# Fitting a nanobody to a bacterial endonuclease

This site on a bacterial endonuclease combines a strand, a helical surface and the end of the chain. The chemical problem is to cover its nonpolar groups while giving polar groups partners in place of the water they lose. Every structure here, and every gain, loss or lack of change, is a computed estimate rather than a measurement.

Target: MYTVYALYNTKHQKIYVGQTQDLSARLQMHRDKVFKGYTSKFDGDWIVIYSEPAKTRSEALKREKALKSYRGREFIKQQIPL

Starting nanobody: QVQLVESGGGLVQAGGSLRLSCAASGFTLRDNNVRWYRQAPGKEREWVAAIISGVDITYYADSVKGRFTISRDNAKNTVYLQMNSLKPEDTAVYYCNVVGGPDLSARPDYWGQGTQVTVSA

Predicted complex (target, then binder):
Amino acid sequence: MYTVYALYNTKHQKIYVGQTQDLSARLQMHRDKVFKGYTSKFDGDWIVIYSEPAKTRSEALKREKALKSYRGREFIKQQIPL
Amino acid sequence: QVQLVESGGGLVQAGGSLRLSCAASGFTLRDNNVRWYRQAPGKEREWVAAIISGVDITYYADSVKGRFTISRDNAKNTVYLQMNSLKPEDTAVYYCNVVGGPDLSARPDYWGQGTQVTVSA
Repeated sequence: MYTVYALYNTKHQKIYVGQTQDLSARLQMHRDKVFKGYTSKFDGDWIVIYSEPAKTRSEALKREKALKSYRGREFIKQQIPL
Repeated sequence: QVQLVESGGGLVQAGGSLRLSCAASGFTLRDNNVRWYRQAPGKEREWVAAIISGVDITYYADSVKGRFTISRDNAKNTVYLQMNSLKPEDTAVYYCNVVGGPDLSARPDYWGQGTQVTVSA
């Protein structure tokens, strides 16, 4: 079971999309800045604003790519709690 | 046909409790983020609470933290807002809202018609 998820940085108003088999562990890695990627570039809290399941890694990668597209990012923006 | 229906509003004295319901038909709430908003007379609509699909993480506006709880019953296709320690300032029409499903095709924003909550001193 994979989870495709979106994070929102409330301080910088930035969106990150990723996928994982263990969301709790992956969120801790983001908080600890273990990754040298996008989310480590911005301080402040990254909160979960969207998730969906995917049965296979191939499905998860497809959905991640779709959510990173222009239309996908517009959909994710609409999910931000205001 | 897709529909959201809020219920459970009413008149209550300050310090009291109410539980609002948001029942969906024509689609499954399980797979969607659900949000509660409220609008008092003469004010802009404000966000109150949200529950995130798939992970059941919840968020609350500062004005309601510790007093309100959002929850979901997937068997009944219903989301609840438990409102405790109610104050006159909580008086408003309460709306539930869903913005599309996981499909990235354009989907309309869904709102219920609202349920009135009135809190007397």

Numbering is sequential along each chain, not by an antibody scheme. Residues belong to the binder unless marked as the target's. Each variant is made from and compared with the running best, initially the starting nanobody, and only advantageous variants are carried forward.

## Asn33 to Phe, Gly101 to Leu

Q: What does nonpolar bulk do in the binding loops CDR1 and CDR3?

A: It is predicted to be severely damaging. Asn33 hydrogen-bonds to the target's Ile49 backbone and Gln79, which a phenyl ring cannot do. No reliable pose emerges, so that explanation is an inference.

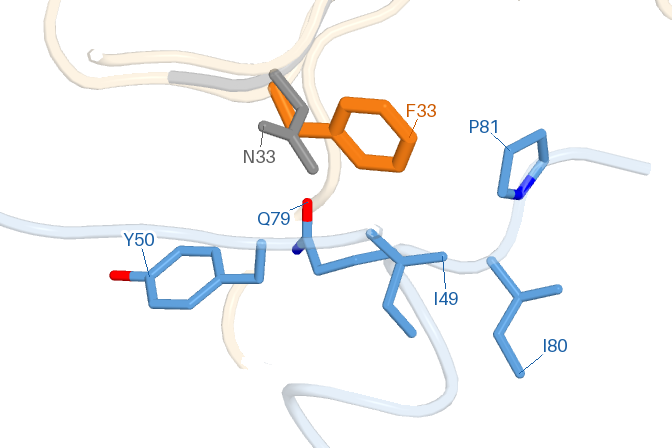
Asn33 to Phe, overlaid on the earlier pose near target Ile49 and Gln79, with the old side chain gray, the new orange and target residues blue. In every panel, a dashed line is a polar contact in that particular model; the text counts only contacts that most of the models share.

## Ser53 to Ala, Pro102 to Leu

Q: How do a lost hydroxyl and an added leucine fare?

A: The pair is predicted to be tolerated. Ala53 keeps its backbone bond to target Ser51 but loses the hydroxyl's bond. Leu102 trades a backbone bond to target Arg63 for helical packing.

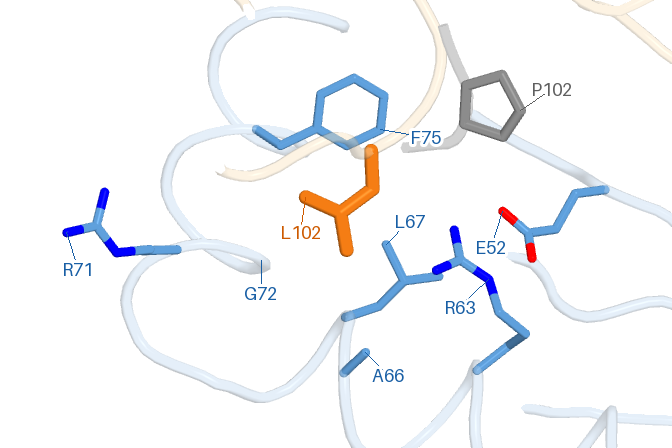
Pro102 to Leu beside target Arg63, Leu67 and Phe75.

## Ser53 to Ala, Pro108 to Val

Q: What if Ala53 comes with Val108?

A: This too is predicted to be tolerated. The backbone bond to target Ser51 persists, suggesting that the binder's hydroxyl is dispensable. Neither residue at 108 makes lasting contact.

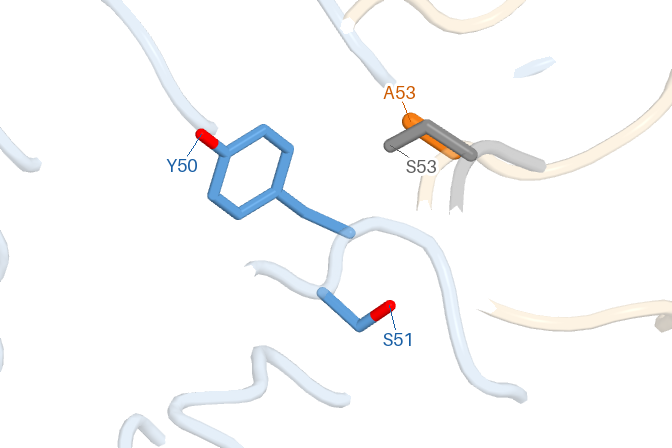
Ser53 to Ala beside target Tyr50 and Ser51.

## Pro102 to Lys, Leu104 to Phe, Arg107 to Ile

Q: What follows from reshaping CDR3?

A: The variant is predicted to be advantageous and becomes the running best. Lys102 retains the backbone bond to target Arg63, and both Lys102 and Ile107 now lie against target Phe75. Phe104 keeps leucine's helical contacts and adds target Arg71. Better cover for the target's Phe75 ring may explain the gain, though no mutation is isolated.

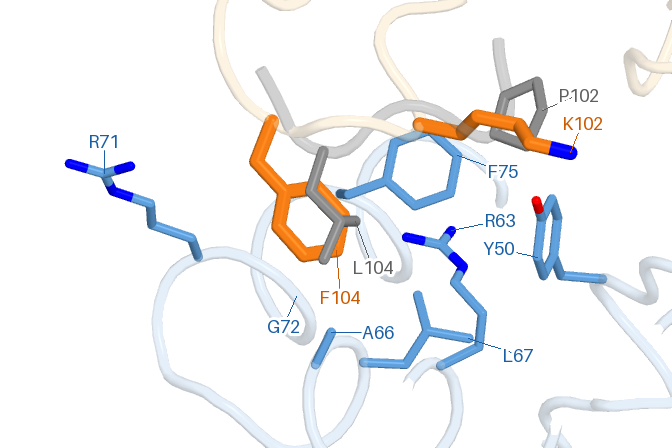
Leu104 to Phe and Pro102 to Lys around target Arg63, Arg71 and Phe75.

## Arg35 to Leu, Ile52 to Leu

Q: Can leucine serve at both positions?

A: The combination is predicted to be severely damaging, and its placement is uncertain. Leucine cannot reproduce Arg35's hydrogen bonds to the backbone of target Gln78 and Ile80, and may disturb Ile52's fit against target Ile49 and Tyr50.

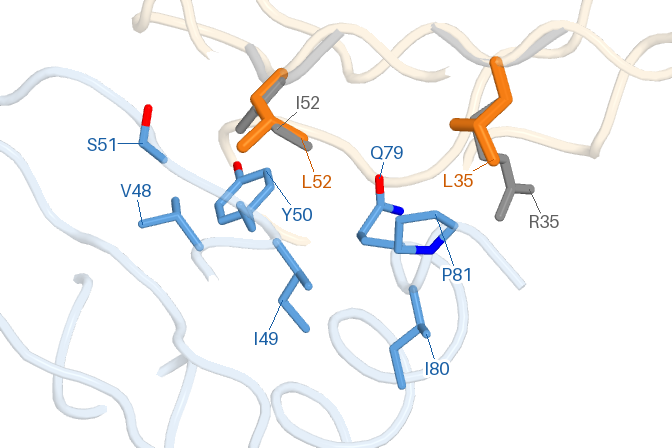
Arg35 to Leu and Ile52 to Leu, overlaid on the earlier pose near target Ile49 and Ile80.

## Gly54 to Asn, Ile57 to Lys, Tyr59 to Asp

Q: How does a more polar CDR2 fare?

A: It is predicted to be highly damaging, with no dependable pose. Ile57 and Tyr59 previously cover target Val48, a nonpolar surface that probably suits charged groups poorly.

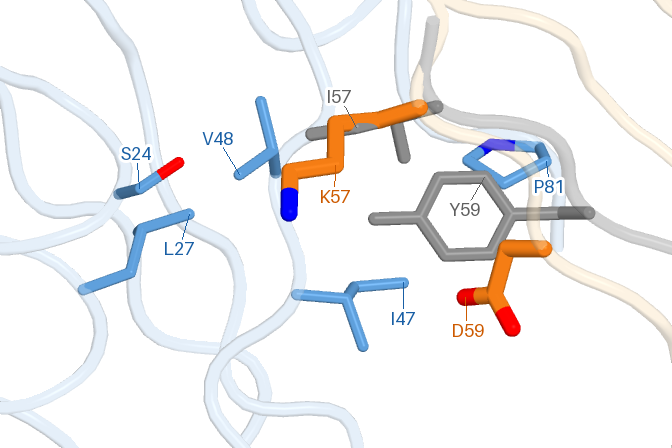
Tyr59 to Asp and Ile57 to Lys near target Ile47 and Val48.

## Arg35 to Gln, Tyr59 to Arg

Q: What if arginine moves from 35 to 59?

A: The move is predicted to be severely damaging. The shorter Gln35 loses the bonds to the backbone of target Gln78 and Ile80. Arg59 still touches target Ile47 but gives up tyrosine's packing and hydrogen bond at target Val48.

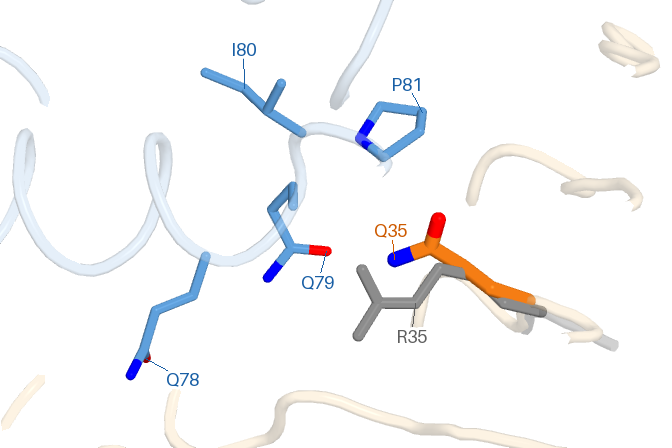
Arg35 to Gln near target Gln78 and Ile80.

## Gly54 to Ser, Gly101 to Leu, Phe104 to Ile

Q: What happens when glycines grow and a ring goes?

A: These mutations are predicted to be tolerated. Ser54 and Leu101 only graze the target, while Ile104 preserves the helical contacts except target Leu67. A ring at 104 appears optional.

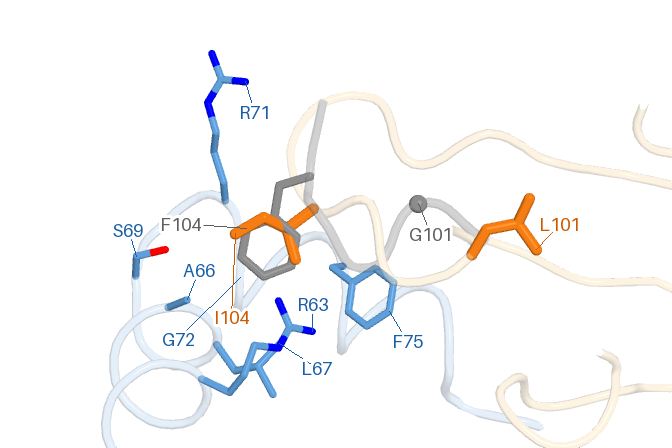
Phe104 to Ile and Gly101 to Leu near target Ala66 and Phe75.

## Arg35 to Lys, Gly101 to Ala

Q: Can lysine stand in for arginine, alongside Ala101?

A: The exchange is predicted to be tolerated. Lys35, another long, positive donor, still bonds to the backbone of target Ile80, although its bond to target Gln78 and Asn33's to target Gln79 lapse. Ala101 makes little contact.

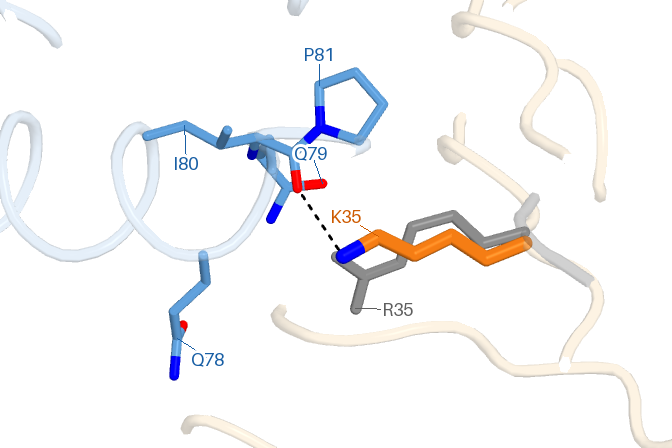
Arg35 to Lys near target Gln78 and Ile80.

## Val99 to Ile, Lys102 to Phe

Q: Does a more hydrophobic CDR3 suit the site?

A: This one is predicted to be damaging. Ile99 keeps valine's contacts, whereas Phe102 loses the backbone bond to target Arg63 and the packing on target Phe75, making it the likelier cause.

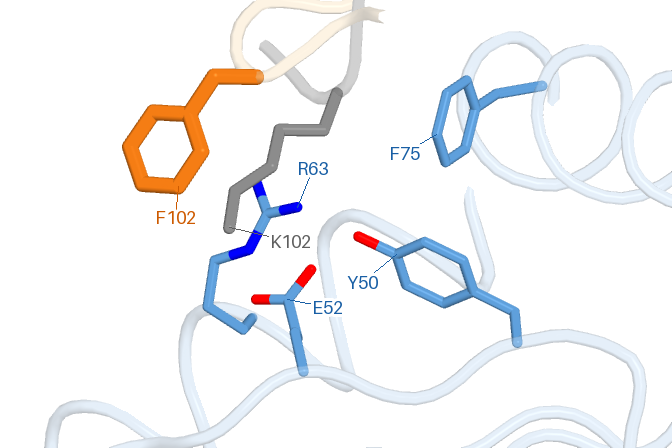
Lys102 to Phe near target Arg63 and Phe75.

## Ser53 to Tyr, Val55 to Asn, Tyr59 to Ile

Q: What comes of redistributing CDR2's polar groups?

A: The result is predicted to be damaging. Tyr53 reaches target Glu52 and Pro53, and Asn55 bonds to target Ser51. Ile59, however, loses tyrosine's strand packing and bond to target Val48, which may outweigh those additions.

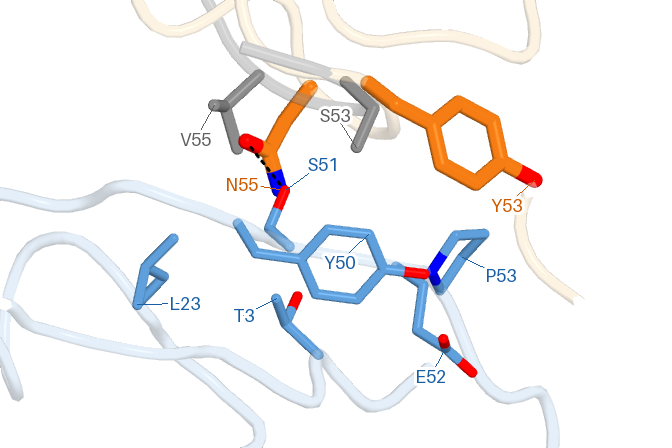
Ser53 to Tyr and Val55 to Asn near target Ser51, Glu52 and Pro53.

## Arg35 to Gly, Tyr59 to Gly, Gly100 to Leu

Q: What if bulk shifts into CDR3?

A: The shift is predicted to be severely damaging, leaving no trustworthy pose. The glycines remove side chains that bond to target backbone at Val48, Gln78 and Ile80, plausibly loosening the hold on both strand and tail.

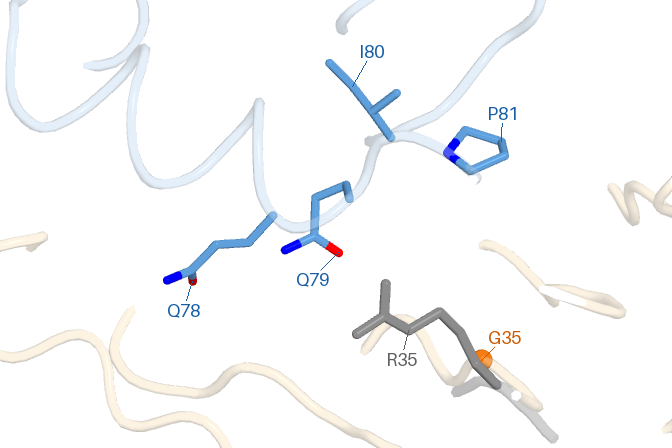
Arg35 to Gly near target Gln78 and Ile80.

## Tyr59 to Lys, Gly100 to Lys, Gly101 to Ala

Q: How do added lysines and an alanine fare?

A: They are predicted to be highly damaging. Lys59 leaves target Ile47 and Val48 for target Leu82. Lys100 only brushes target Phe75, and Ala101's new packing there apparently cannot compensate.

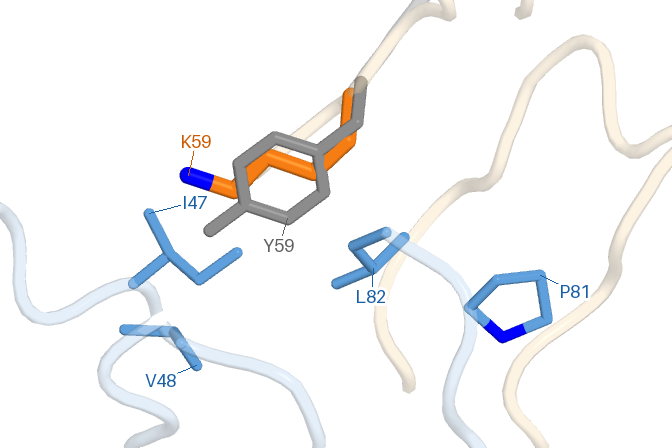
Tyr59 to Lys near target Val48 and Leu82.

## Ile52 to Lys, Lys102 to Gln

Q: Can positive charge move from 102 to 52?

A: Moving it is predicted to be severely damaging. The pose is unresolved, but placing a charge where Ile52 meets target Ile49 and Tyr50 is probably costly.

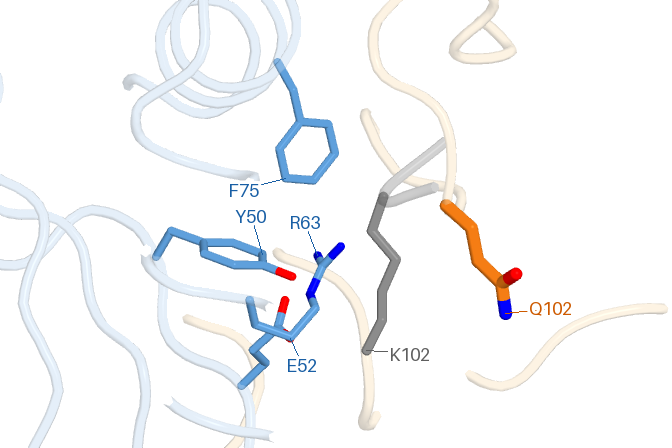
Lys102 to Gln, overlaid on the earlier pose near target Arg63 and Phe75.

## Ile52 to Leu, Lys102 to Met

Q: What about replacements of similar size?

A: These are also predicted to be highly damaging. Leu52 shifts from target Ile49 and Tyr50 to target Val48 and Ile49, and Met102 loses the backbone bond to target Arg63. Either could be responsible.

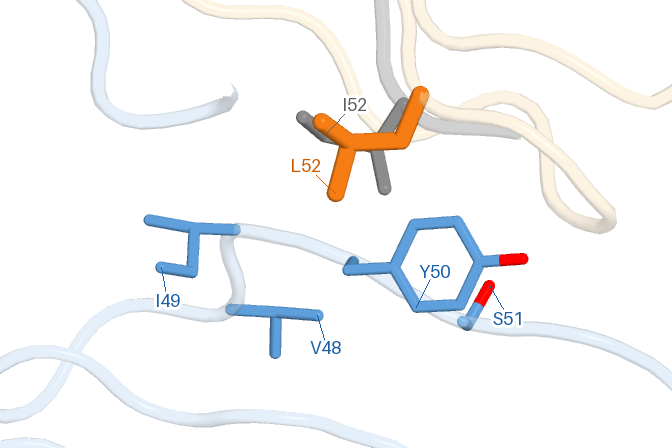
Ile52 to Leu beside target Val48, Ile49 and Tyr50.

## Gly54 to Leu, Ile57 to Val

Q: What if CDR2 grows at 54 and shrinks at 57?

A: The pair is predicted to be advantageous, giving a new running best. Where glycine hardly meets the target, Leu54 rests on target Ser51, Glu52 and Pro53. Val57 still covers target Val48, and Tyr59 gains target Pro81. The added burial plausibly helps.

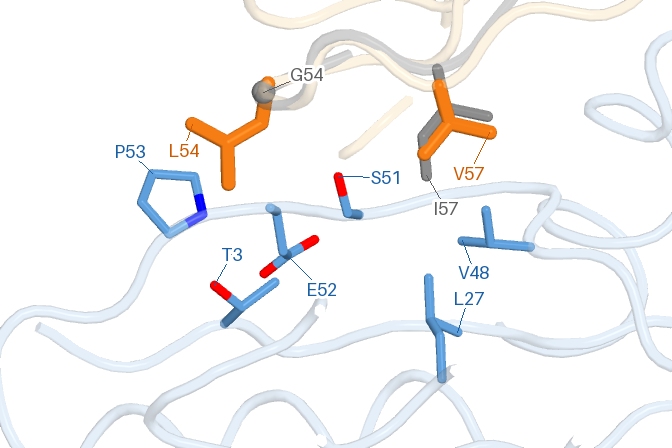
Gly54 to Leu and Ile57 to Val near target Val48, Ser51 and Pro53.

## Ser53 to Leu, Leu54 to Val, Phe104 to Trp

Q: How does resizing these side chains affect the fit?

A: It is predicted to be severely damaging, and no convincing pose remains. Leu53 may disrupt the bonds to target Ser51, Val54 may cover less strand, or Trp104 may crowd the helical surface; the contacts cannot decide.

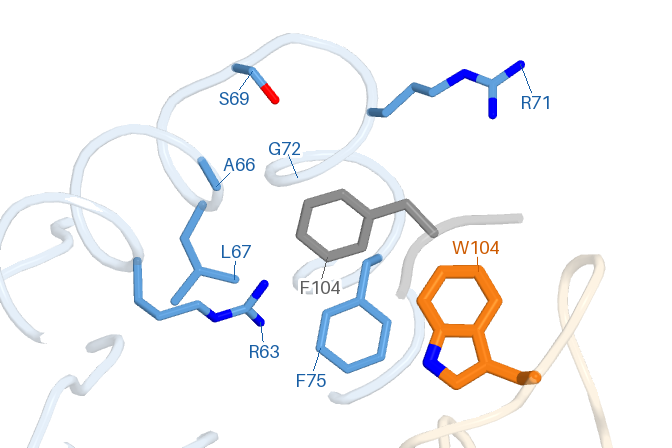
Phe104 to Trp, overlaid on the earlier pose near target Ala66, Arg71 and Phe75.

## Asp56 to Gly, Phe104 to Leu

Q: What follows from removing an acid and restoring leucine?

A: This variant is predicted to be advantageous and takes over as the running best. Leu104 gives up target Leu67 and Arg71, and position 56 has no lasting contact before or after. Neighbouring Val55, however, gains packing and a backbone bond at target Ser51, while Ile107 reaches target Glu74. Glycine's flexibility may let CDR2 settle closer.

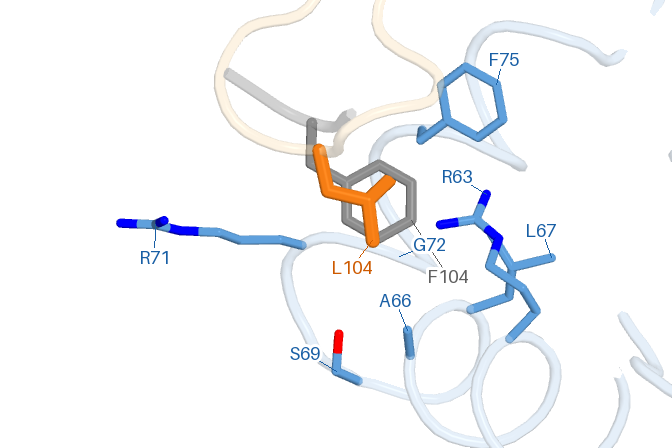
Phe104 to Leu near target Ala66, Gly72 and Phe75.

## Asn33 to Gly, Ser53 to Leu

Q: What happens without these polar side chains?

A: Replacing them is predicted to be severely damaging. Position 33 loses its bonds to target Ile49 and Gln79, and positions 53 and 55 both release target Ser51. Unlike alanine earlier, Leu53 does not keep the backbone bond.

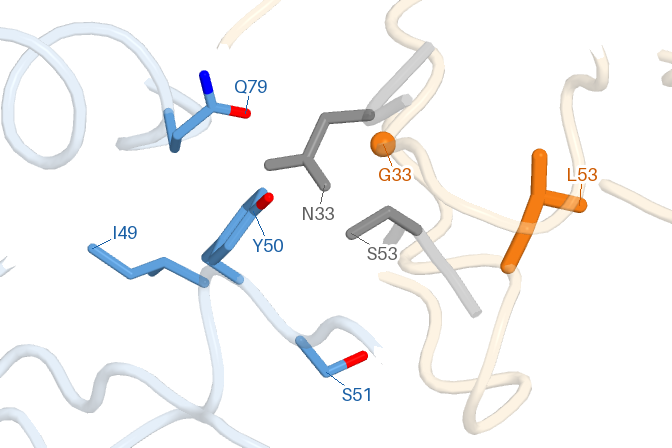
Asn33 to Gly and Ser53 to Leu near target Ile49, Ser51 and Gln79.

## What this target wants

The overall best comes from Asp56 to Gly with Phe104 to Leu. It differs from the start by Leu54, Gly56, Val57, Lys102 and Ile107, together predicted to be strongly advantageous.

Final nanobody: QVQLVESGGGLVQAGGSLRLSCAASGFTLRDNNVRWYRQAPGKEREWVAAIISLVGVTYYADSVKGRFTISRDNAKNTVYLQMNSLKPEDTAVYYCNVVGGKDLSAIPDYWGQGTQVTVSA

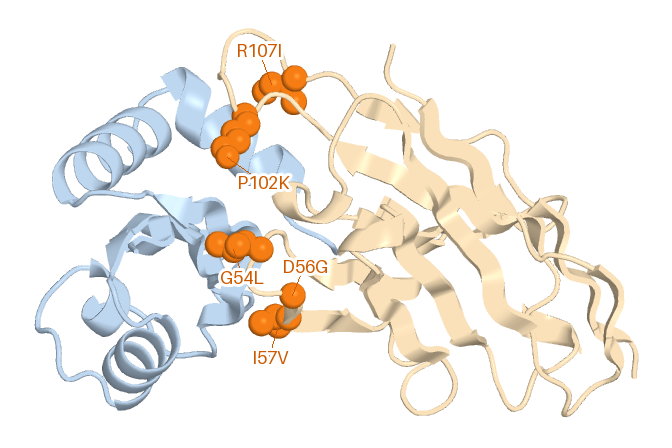
The final complex, with the target pale blue, the binder pale orange and side chains that differ from the start as orange spheres.

The predictions favor hydrogen bonds to the target's backbone, supplied by Asn33, a long positive donor at 35 (arginine or lysine) and Tyr59. Along the strand they favor Ile52, a small residue at 53, and Leu54 with Gly56 and Val57 nearby, while Trp47 and Ala50 cover target Pro81. On the helical surface they favor Lys102, bonded through its backbone to target Arg63, and moderately sized nonpolar side chains at 104 and 107.

Because the mutations come in groups, these individual preferences are inferences. On that footing, the predictions favor keeping Tyr59 and Ile52, and avoiding bulk at 53, phenylalanine or methionine in place of Lys102, and the loss of donors at 33 and 35.